The target was a zeta toxin domain-containing protein from Pseudomonadota.

Target sequence: MPTLHVIAGPNGCGKSTLTRTKYFGNTLIIDPDAIARRQSDGYAIQSPARVALMQRRAALESCQTHLIETTLSGKGVFRHVESARKKGYTVSLHYIFLESPDVALDRIRNRVKLGGNHVEKEDVKRRFERSYKHLPIMIAQSDEVCLYDNSDSDQPLKIIAKFKYGSWWNEIPDWAVKAIKQSKELDQG

Starting minibinder, 64 residues: MKKEFTKEEVEDILETGLYVVDEMAITPEQAIEYMAKVSNELSLMRDEDYDYIWNELKYLHPYN

Computed backbone of the complex, before any changes:
């Protein structure tokens, strides 16, 4: 049975770090940055992001296990998840929490000092809040969930809670309790 | 000469713009500039399709 791995969390939370392990086995990782690096000379007809989205659709059509990263601040990912569920995919969510938008901003700004794109503080805050707002919806559509806290650089990607085999396995932190409760109320089976 | 895009292609490019805004943490204006910089799609597009994408991107963006 194919699996859709969704690695989610606000910008700067550590999604790519989590993705780069052998944790996911034989999984197609759909990464627009890798596509951009393979595109030479700048004659690309389609942008790397569009190629990545086309690869997502092709993986669904071939019932291939694949992994996507998302901030979860937009709603476009839910269309992909819904299509995967209709095709019999297991949906496995990995959500990486940061304790505040200030932590996210600090992580992003360190990347900008190293050549990343400049971002506005208010945009980071809004996207951080949208990501968390969308989390209950994503949990409700997932068969497996792993929640991480990456706020503390001394304890990176600390596993906080897991949902598998129909139940939660850990003491649920306050920030997660609300999202889990809301996901049960959404009745999205 | 401008290229005729199918409705499906136009919607795919709009979805790409929403994805770029979301995943790169940038504005709709910056996303359009990025997509025009890395590919020829937008420069080949008829004005009505471009305007549709631009207006929908601003409206559908979660921070409009």
């Amino acid at each position: 049975m194919p699996t859709l791995h969704v690695i989610a969390g606000p910008n700067g939370c550590g999604k790519s770090t989590l993705t780069r392990t052998k944790y996911f086995g034989n999984t197609l990782i759909i990464d627009p940055d890798a596509i951009a690096r393979r595109q030479s000379d700048g004659y690309a007809i389609q942008s790397p992001a569009r190629v990545a989205l086309m690869q997502r659709r092709a993986a669904l059509e071939s019932c291939q296990t694949h992994l996507i990263e998302t901030t979860l601040s937009g709603k476009g990912v839910f269309r992909h998840v819904e299509s995967a569920r209709k095709k019999g995919y297991t949906v496995s969510l990995h959500y990486i929490f940061l304790e505040s938008p200030d932590v996210a901003l600090d992580r992003i700004r360190n990347r900008v000092k190293l050549g990343g794109n400049h971002v506005e503080k208010e945009d980071v805050k809004r996207r951080f809040e949208r990501s968390y707002k969308h989390l209950p919806i994503m949990i409700a559509q997932s068969d497996e969930v792993c929640l991480y806290d990456n706020s503390d650089s001394d304890q990176p990607l600390k596993i906080i809670a897991k949902f598998k085999y129909g139940s939660w396995w850990n003491e649920i932190p306050d920030w997660a309790v609300k999202a889990i409760k809301q996901s049960k109320e959404l009745d999205q089976g | 000469m401008k290229k005729e895009f199918t409705k499906e292609e136009v919607e795919d490019i709009l979805e790409t713009g929403l994805y770029v805004v979301d995943e790169m943490a940038i504005t709709p204006e910056q996303a359009i500039e990025y997509m025009a910089k890395v590919s020829n799609e937008l420069s080949l597009m008829r004005d009505e399709d471009y305007d549709y994408i631009w207006n929908e991107l601003k409206y559908l963006h979660p921070y409009n």

All structures and outcomes described here were predicted by computation, and none was tested experimentally.

## Variant 1: D12L+M24H

In the binder's first helix, Asp12 formed a salt bridge with target Arg57, while Met24 had no consistent partner. With both replaced, the design was expected to be a weaker binder, and the start remained the incumbent. No reliable bound arrangement emerged. Leucine cannot pair with arginine's charge, a plausible cost, although the histidine may also have contributed.

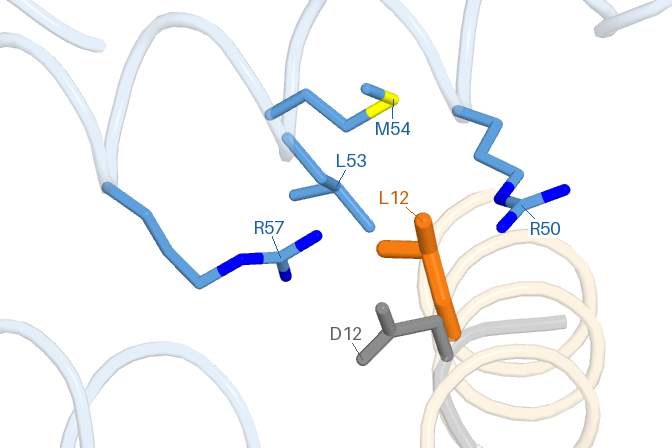
D12L is shown with the old side chain in gray, the new one in orange, and target Arg50, Leu53, Met54 and Arg57 in blue. Here and below, any dashes link polar atoms that lie close in one sampled model; some don't hold up in repeat predictions, and the text doesn't count them.

## Variant 2: T16D+Y19E

Binder Thr16 rested against target Ala49 and Arg50, and binder Tyr19 against target Pro32, Ala49 and Leu53. Making both acidic gave what was expected to be a weaker binder, whose placement was uncertain. A carboxylate probably suited the nonpolar patch under the tyrosine poorly, but the swaps were not tested separately.

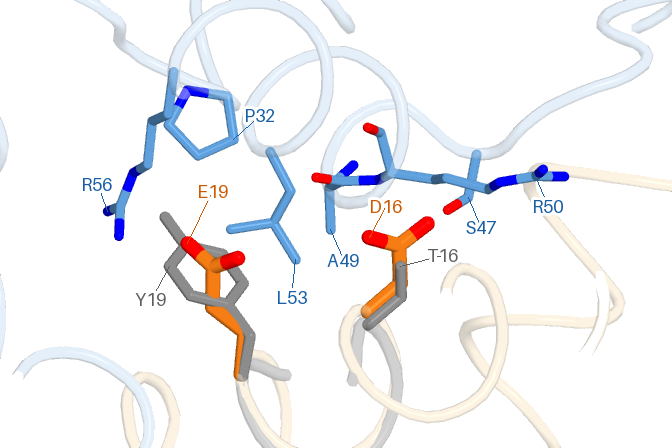
T16D+Y19E is shown beside target Pro32, Ala49, Arg50 and Leu53.

## Variant 3: E9H+E41L

Binder Glu9 only grazed target Arg50, whereas Glu41, in the binder's third helix, formed a salt bridge with it and lay against target Ile45 and Gln46. A weaker binder was expected from these swaps. The complex could not be modelled with confidence; removing negative charge around Arg50 was a likely cause.

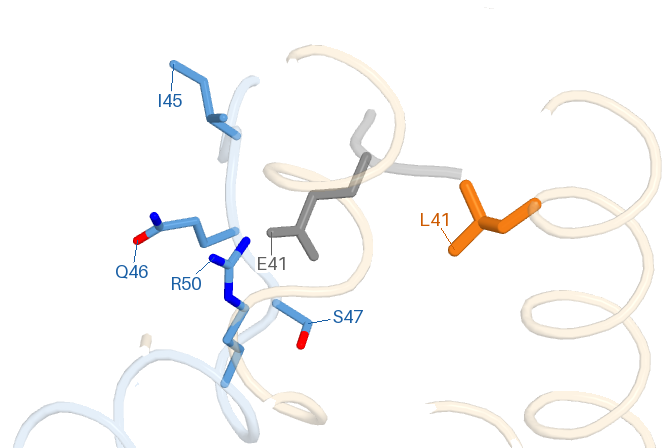
E41L appears with target Ile45, Gln46, Ser47 and Arg50.

## Variant 4: I26M

Ile26, in the loop after the binder's first helix, hydrogen-bonded through its backbone to target Arg127. The methionine variant was expected to be a much stronger binder and became the incumbent.

Met26 itself merely brushed target Asn117 and Arg127, but contacts shifted elsewhere. The binder's Asp22 backbone, Met24 and Tyr34 engaged target Arg127, Pro32 and Ser47, respectively, while its Ile13, Glu23 and Val38 gave up contacts. The flexible, unbranched side chain may have let the binder settle differently, since its own contacts did not explain the gain.

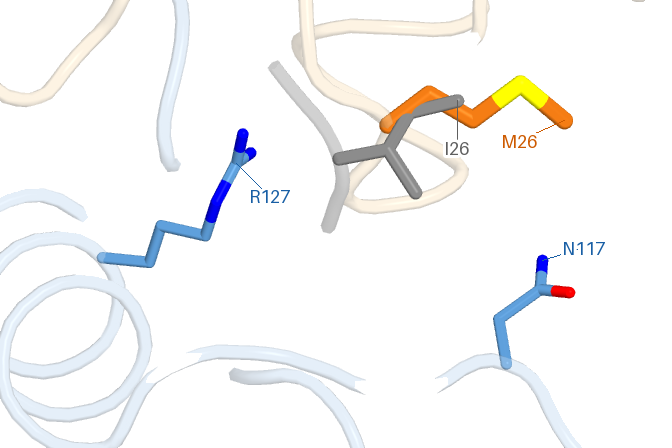
I26M is drawn next to target Asn117 and Arg127.

## Variant 5: I13Q+A25W

Binder Ile13 now lay just within reach of target Arg50, and Ala25, in the binder's loop, sat against target Arg127. This variant was expected to be a far weaker binder than the incumbent and had no well-defined position on the target. Tryptophan may have been too bulky for the loop site, though a cost from glutamine could not be excluded.

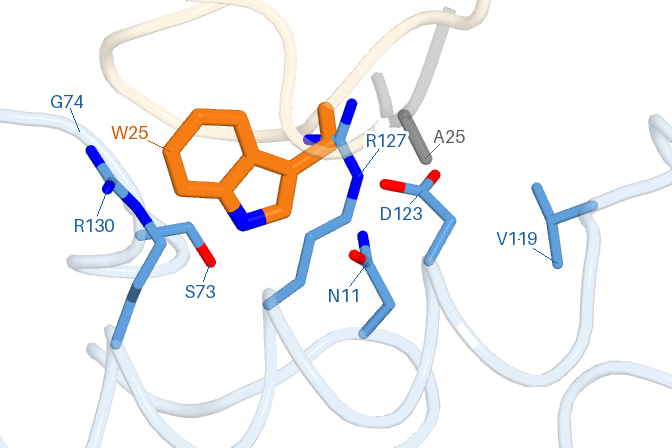
A25W is shown among target Asn11, Val119, Asp123 and Arg127.

## Variant 6: V21D+D22Y

The backbones of binder Val21 and Asp22 both hydrogen-bonded to target Arg127; Asp22 also bonded to target Thr71 and touched Gly74. The expectation for the pair was a much weaker binder, with no dependable model of the complex. An aromatic ring might have crowded this close approach, or aspartate at position 21 might have unsettled the helix.

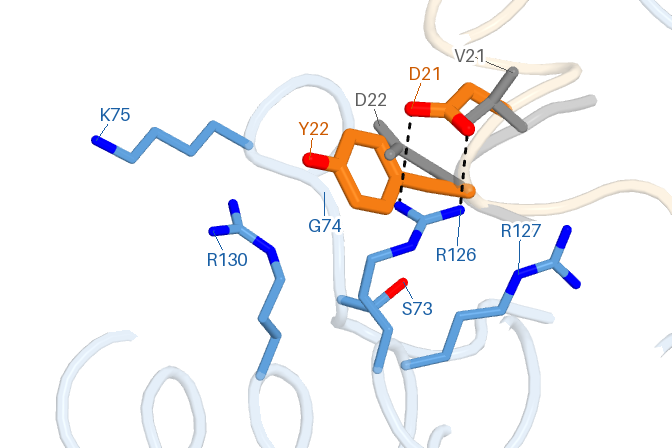
V21D+D22Y appears near target Ser73, Gly74, Lys75 and Arg127.

## Variant 7: H61Y+Y63E

In the binder's fourth helix, His61 lightly touched target Asp123, and Tyr63 leaned on target Asp123 and Arg126. Swapping both was expected to yield a far weaker binder. Tyr61 only skimmed target Arg130, Glu63 found no lasting partner, and contacts elsewhere were reshuffled. Lost aromatic packing, with an acid introduced near Asp123, offered a reasonable explanation.

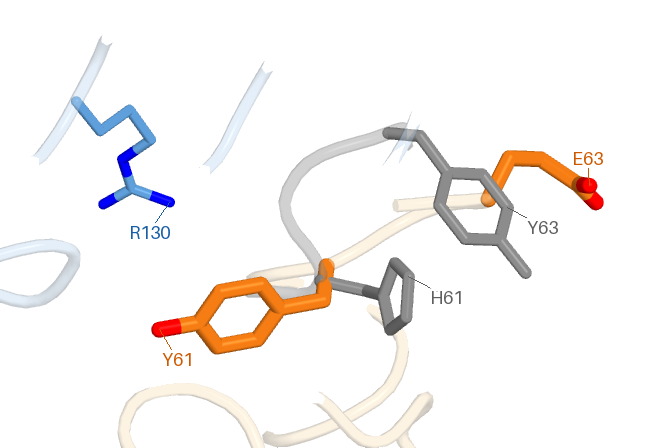
H61Y+Y63E is drawn with target Arg130.

## Variant 8: D12I+V21D

These swaps replaced binder Asp12, the salt-bridge partner of target Arg57, and binder Val21, whose backbone bonded to target Arg127. The result was expected to be a much weaker binder and could not be placed reliably. Both positions had figured in earlier setbacks, always with another swap, so either the lost charge pair or the new aspartate could have been responsible.

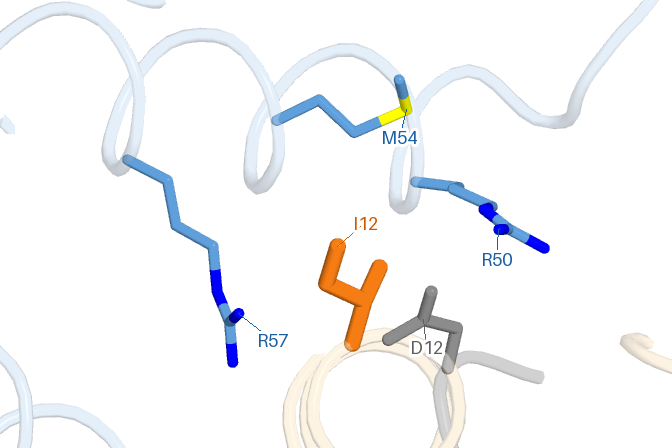
D12I is shown beside target Arg50, Met54 and Arg57.

## Variant 9: V38Y+L60D

Val38, in the binder's second helix, contacted target Gln46 and Ser47; Leu60, in its fourth, made no persistent contact. Expected to be a stronger binder, this variant became the incumbent, with I26M retained.

Tyr38 spread further along the same target loop, adding Ala44 and Pro48. The backbones of binder Asp60 and Met26 bonded to target Arg130 and Arg127, respectively, although some first-helix contacts lapsed. Broader coverage by the ring and an acid near an arginine-rich helix could each have helped.

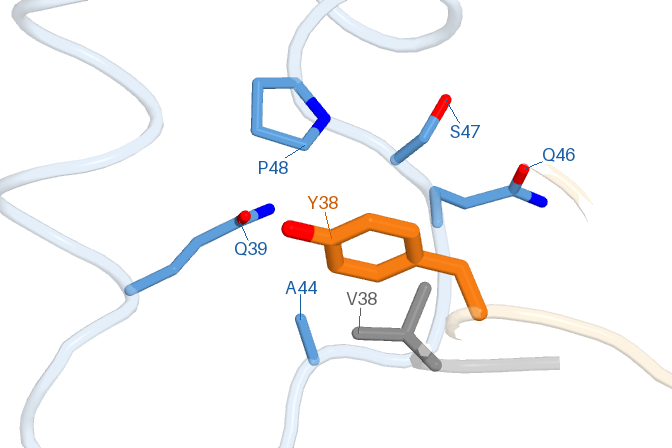
V38Y appears with target Ala44, Gln46, Ser47 and Pro48.

## Variant 10: E23I

Binder Glu23 hydrogen-bonded to target Thr70 and Thr71, including the latter's backbone. This swap alone was expected to make a far weaker binder, and it left the bound geometry unresolved. Isoleucine's side chain cannot accept hydrogen bonds, which suggested that the glutamate had served as a polar anchor.

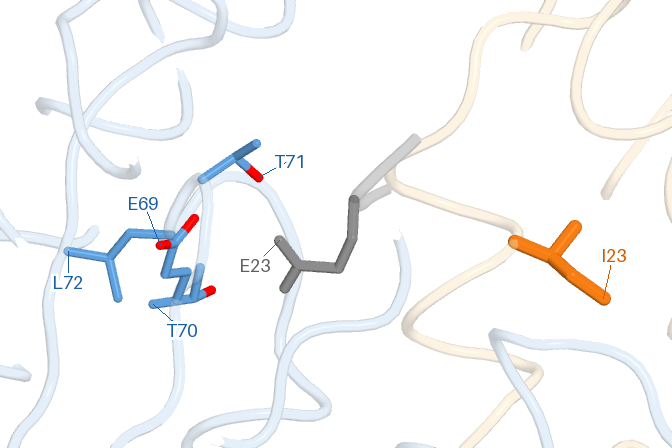
E23I is drawn against target Glu69, Thr70, Thr71 and Leu72.

## Variant 11: V21Q

Binder Val21 reached target Arg127 through its main chain. With glutamine there, expected binding was about the same, and the incumbent stayed. The hydrogen bond persisted, and binder Met24 regained contact with target Pro32. A backbone interaction can survive a change of side chain, though the aspartate variants cautioned against assuming that any residue would do.

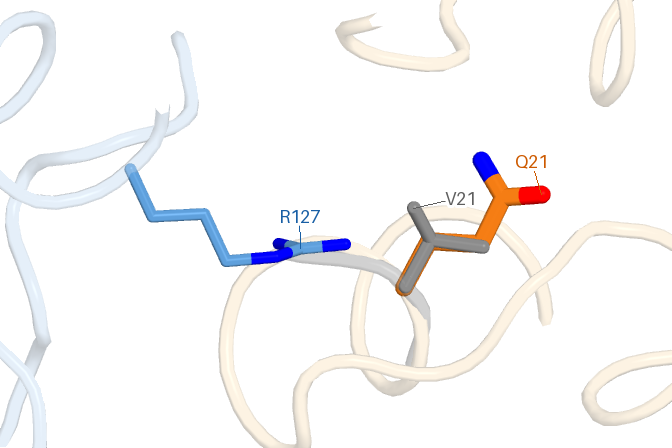
V21Q is shown with target Arg127.

## Variant 12: Y19W+E23D

Binder Tyr19 covered target Pro32, Ala49 and Leu53, while binder Glu23 held target Thr70 and Thr71. The variant was expected to be a much weaker binder, although both swaps were conservative. Trp19 still packed, exchanging target Ala49 for Ala52 and Arg56, but Asp23 made only glancing contact with target Asn11, Glu69 and Thr71. Being one methylene shorter, aspartate probably could not reach the hydrogen-bond partners; the larger ring may have added to the loss.

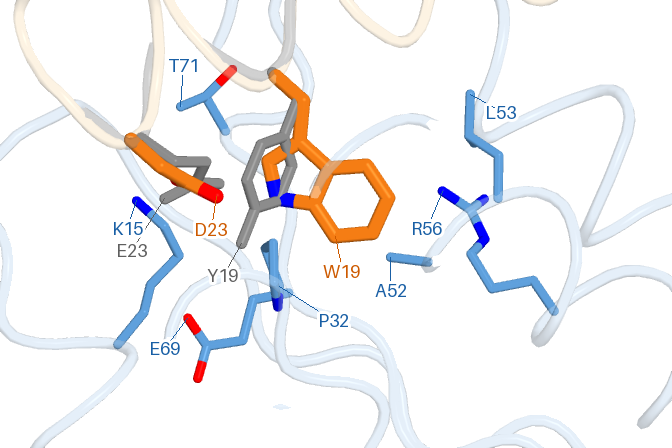
Y19W+E23D appears among target Pro32, Ala52, Leu53, Arg56, Glu69 and Thr71.

## Variant 13: T16E+P62Y

Binder Thr16 lay against target Arg50, and binder Pro62 scarcely met target Asp123 and Arg126. Together the swaps were expected to produce a much stronger binder, and both passed into the new incumbent.

Glu16 kept the packing on Arg50 and added a salt bridge to it, plus a hydrogen bond to target Ser47. The Tyr62 backbone bonded to target Arg130, and binder His61 now engaged target Asp123, Arg126 and Arg130, while binder Val21 lost its bond to target Arg127. Charge pairing and a backbone freed from proline's constraint were both plausible contributors.

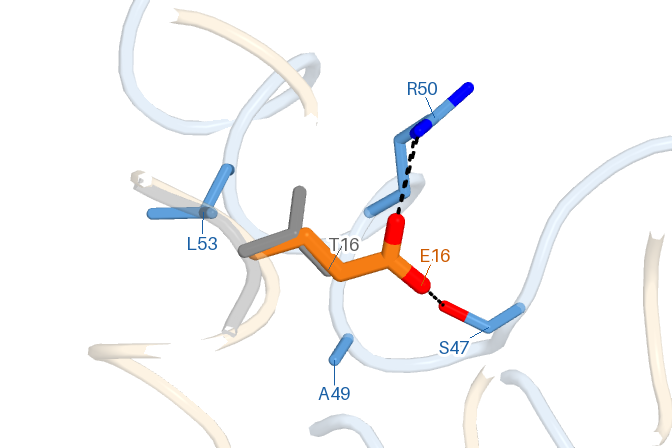
T16E is drawn beside target Ser47, Ala49, Arg50 and Leu53.

## Variant 14: Y19F+H61Y

Binder Tyr19 occupied the target's nonpolar patch, and binder His61 touched target Asp123 and hydrogen-bonded to Arg126 and Arg127. Neither a stronger nor a weaker binder was expected, so the swaps were not kept. Phe19 retained the same partners, implying that the hydroxyl was dispensable. Tyr61 preserved the backbone bonds to target Arg126 and Arg130. Its tolerance here pointed to Y63E as the liability in variant 7, albeit in a different background.

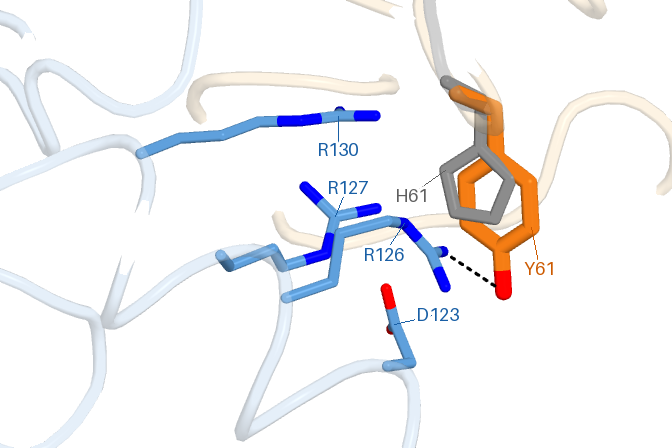
H61Y is shown with target Asp123, Arg126, Arg127 and Arg130.

## Variant 15: M26W

Binder Met26 used its backbone to bond to target Arg127. The tryptophan version was expected to be a comparable binder, and methionine stayed. The same bond remained, suggesting that this loop position had room for bulk but drew no benefit from it.

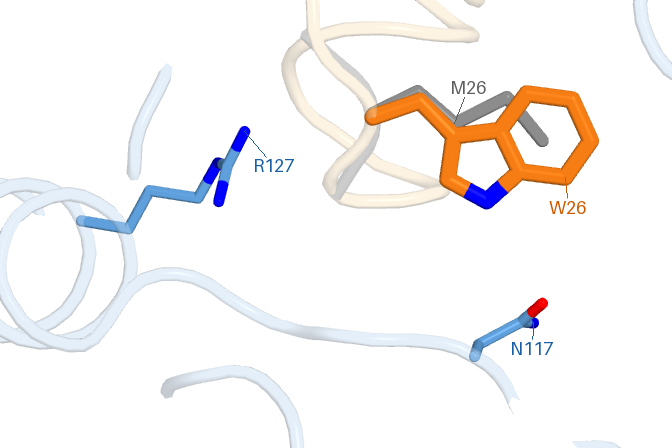
M26W appears next to target Asn117 and Arg127.

## Variant 16: A25G

Binder Ala25 nestled against target Asn11 and Arg127. Removing its methyl group left expected binding essentially unchanged, and the incumbent stood. Gly25 made a backbone hydrogen bond to Arg127, which perhaps offset the lost packing.

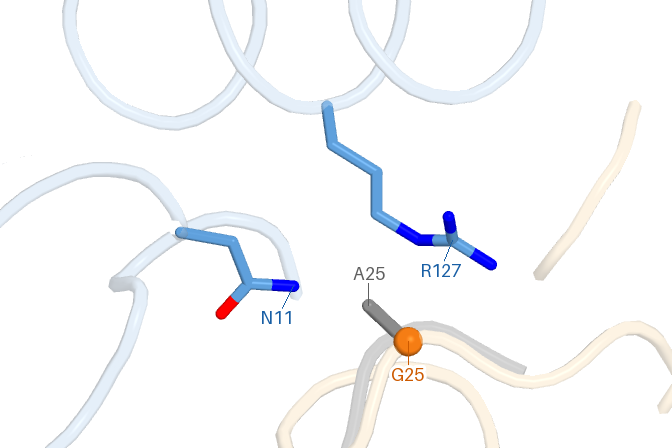
A25G is drawn with target Asn11 and Arg127.

## Variant 17: Y19F+E23P

The swaps altered binder Tyr19, over target Pro32, Ala49 and Leu53, and binder Glu23, bonded to target Thr70 and Thr71. A far weaker binder was expected, and no trustworthy complex was obtained. Because phenylalanine had been tolerated in variant 14, proline was the likelier cause: it removed the carboxylate and could have distorted the helix.

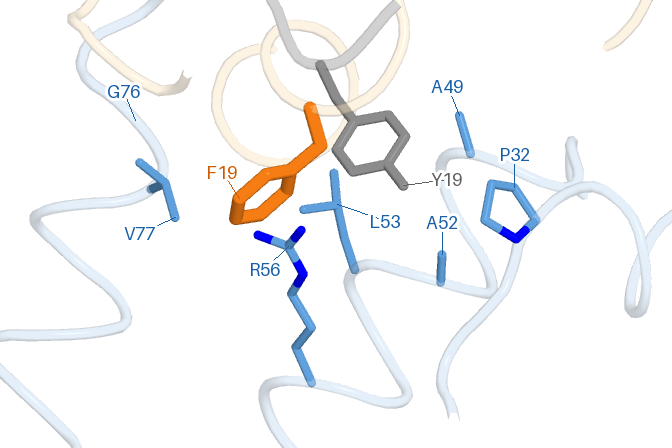
Y19F is shown near target Pro32, Ala49, Ala52 and Leu53.

## What the predictions favored

The best design was variant 13, carrying T16E+I26M+V38Y+L60D+P62Y. Its interface was modelled confidently, and it was expected to be a much stronger binder than the start.

Final sequence: MKKEFTKEEVEDILEEGLYVVDEMAMTPEQAIEYMAKYSNELSLMRDEDYDYIWNELKYDHYYN

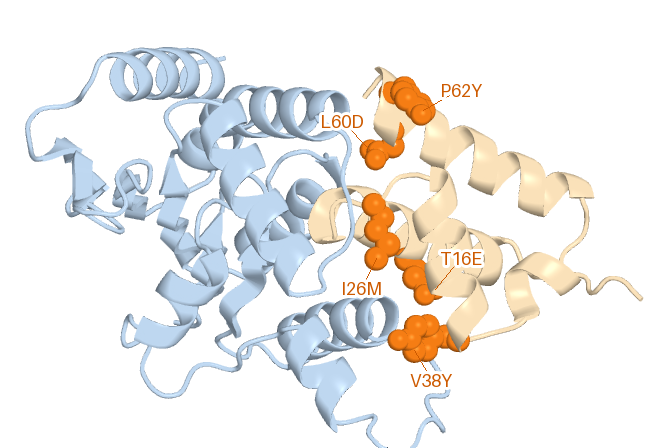
The final complex is shown with the target in pale blue, the binder in pale orange, and the side chains that differ from the start as orange spheres.

The predictions favored a first helix offering glutamate at position 23 to target Thr70 and Thr71, and tyrosine or phenylalanine at 19 to target Pro32, Ala49 and Leu53. Acids complemented the nearby arginines, with binder Glu16 and Glu41 meeting target Arg50, and binder Glu15 meeting target Arg57. Binder Tyr34 and Tyr38 covered the target surface around Ser47.

Target Arg126, Arg127 and Arg130 were engaged largely by the binder's backbone, at positions 26 and 60 to 62. Here the predictions favored methionine or tryptophan at 26, alanine or glycine at 25, and histidine or tyrosine at 61, flanked by Asp60 and Tyr62.

The clearest change to avoid was replacing binder Glu23. On the less direct evidence of paired swaps, the predictions also disfavored removing the binder's acids at 12 or 41, adding bulky rings at 22 or 25, and placing acids at 19, 21 or 63.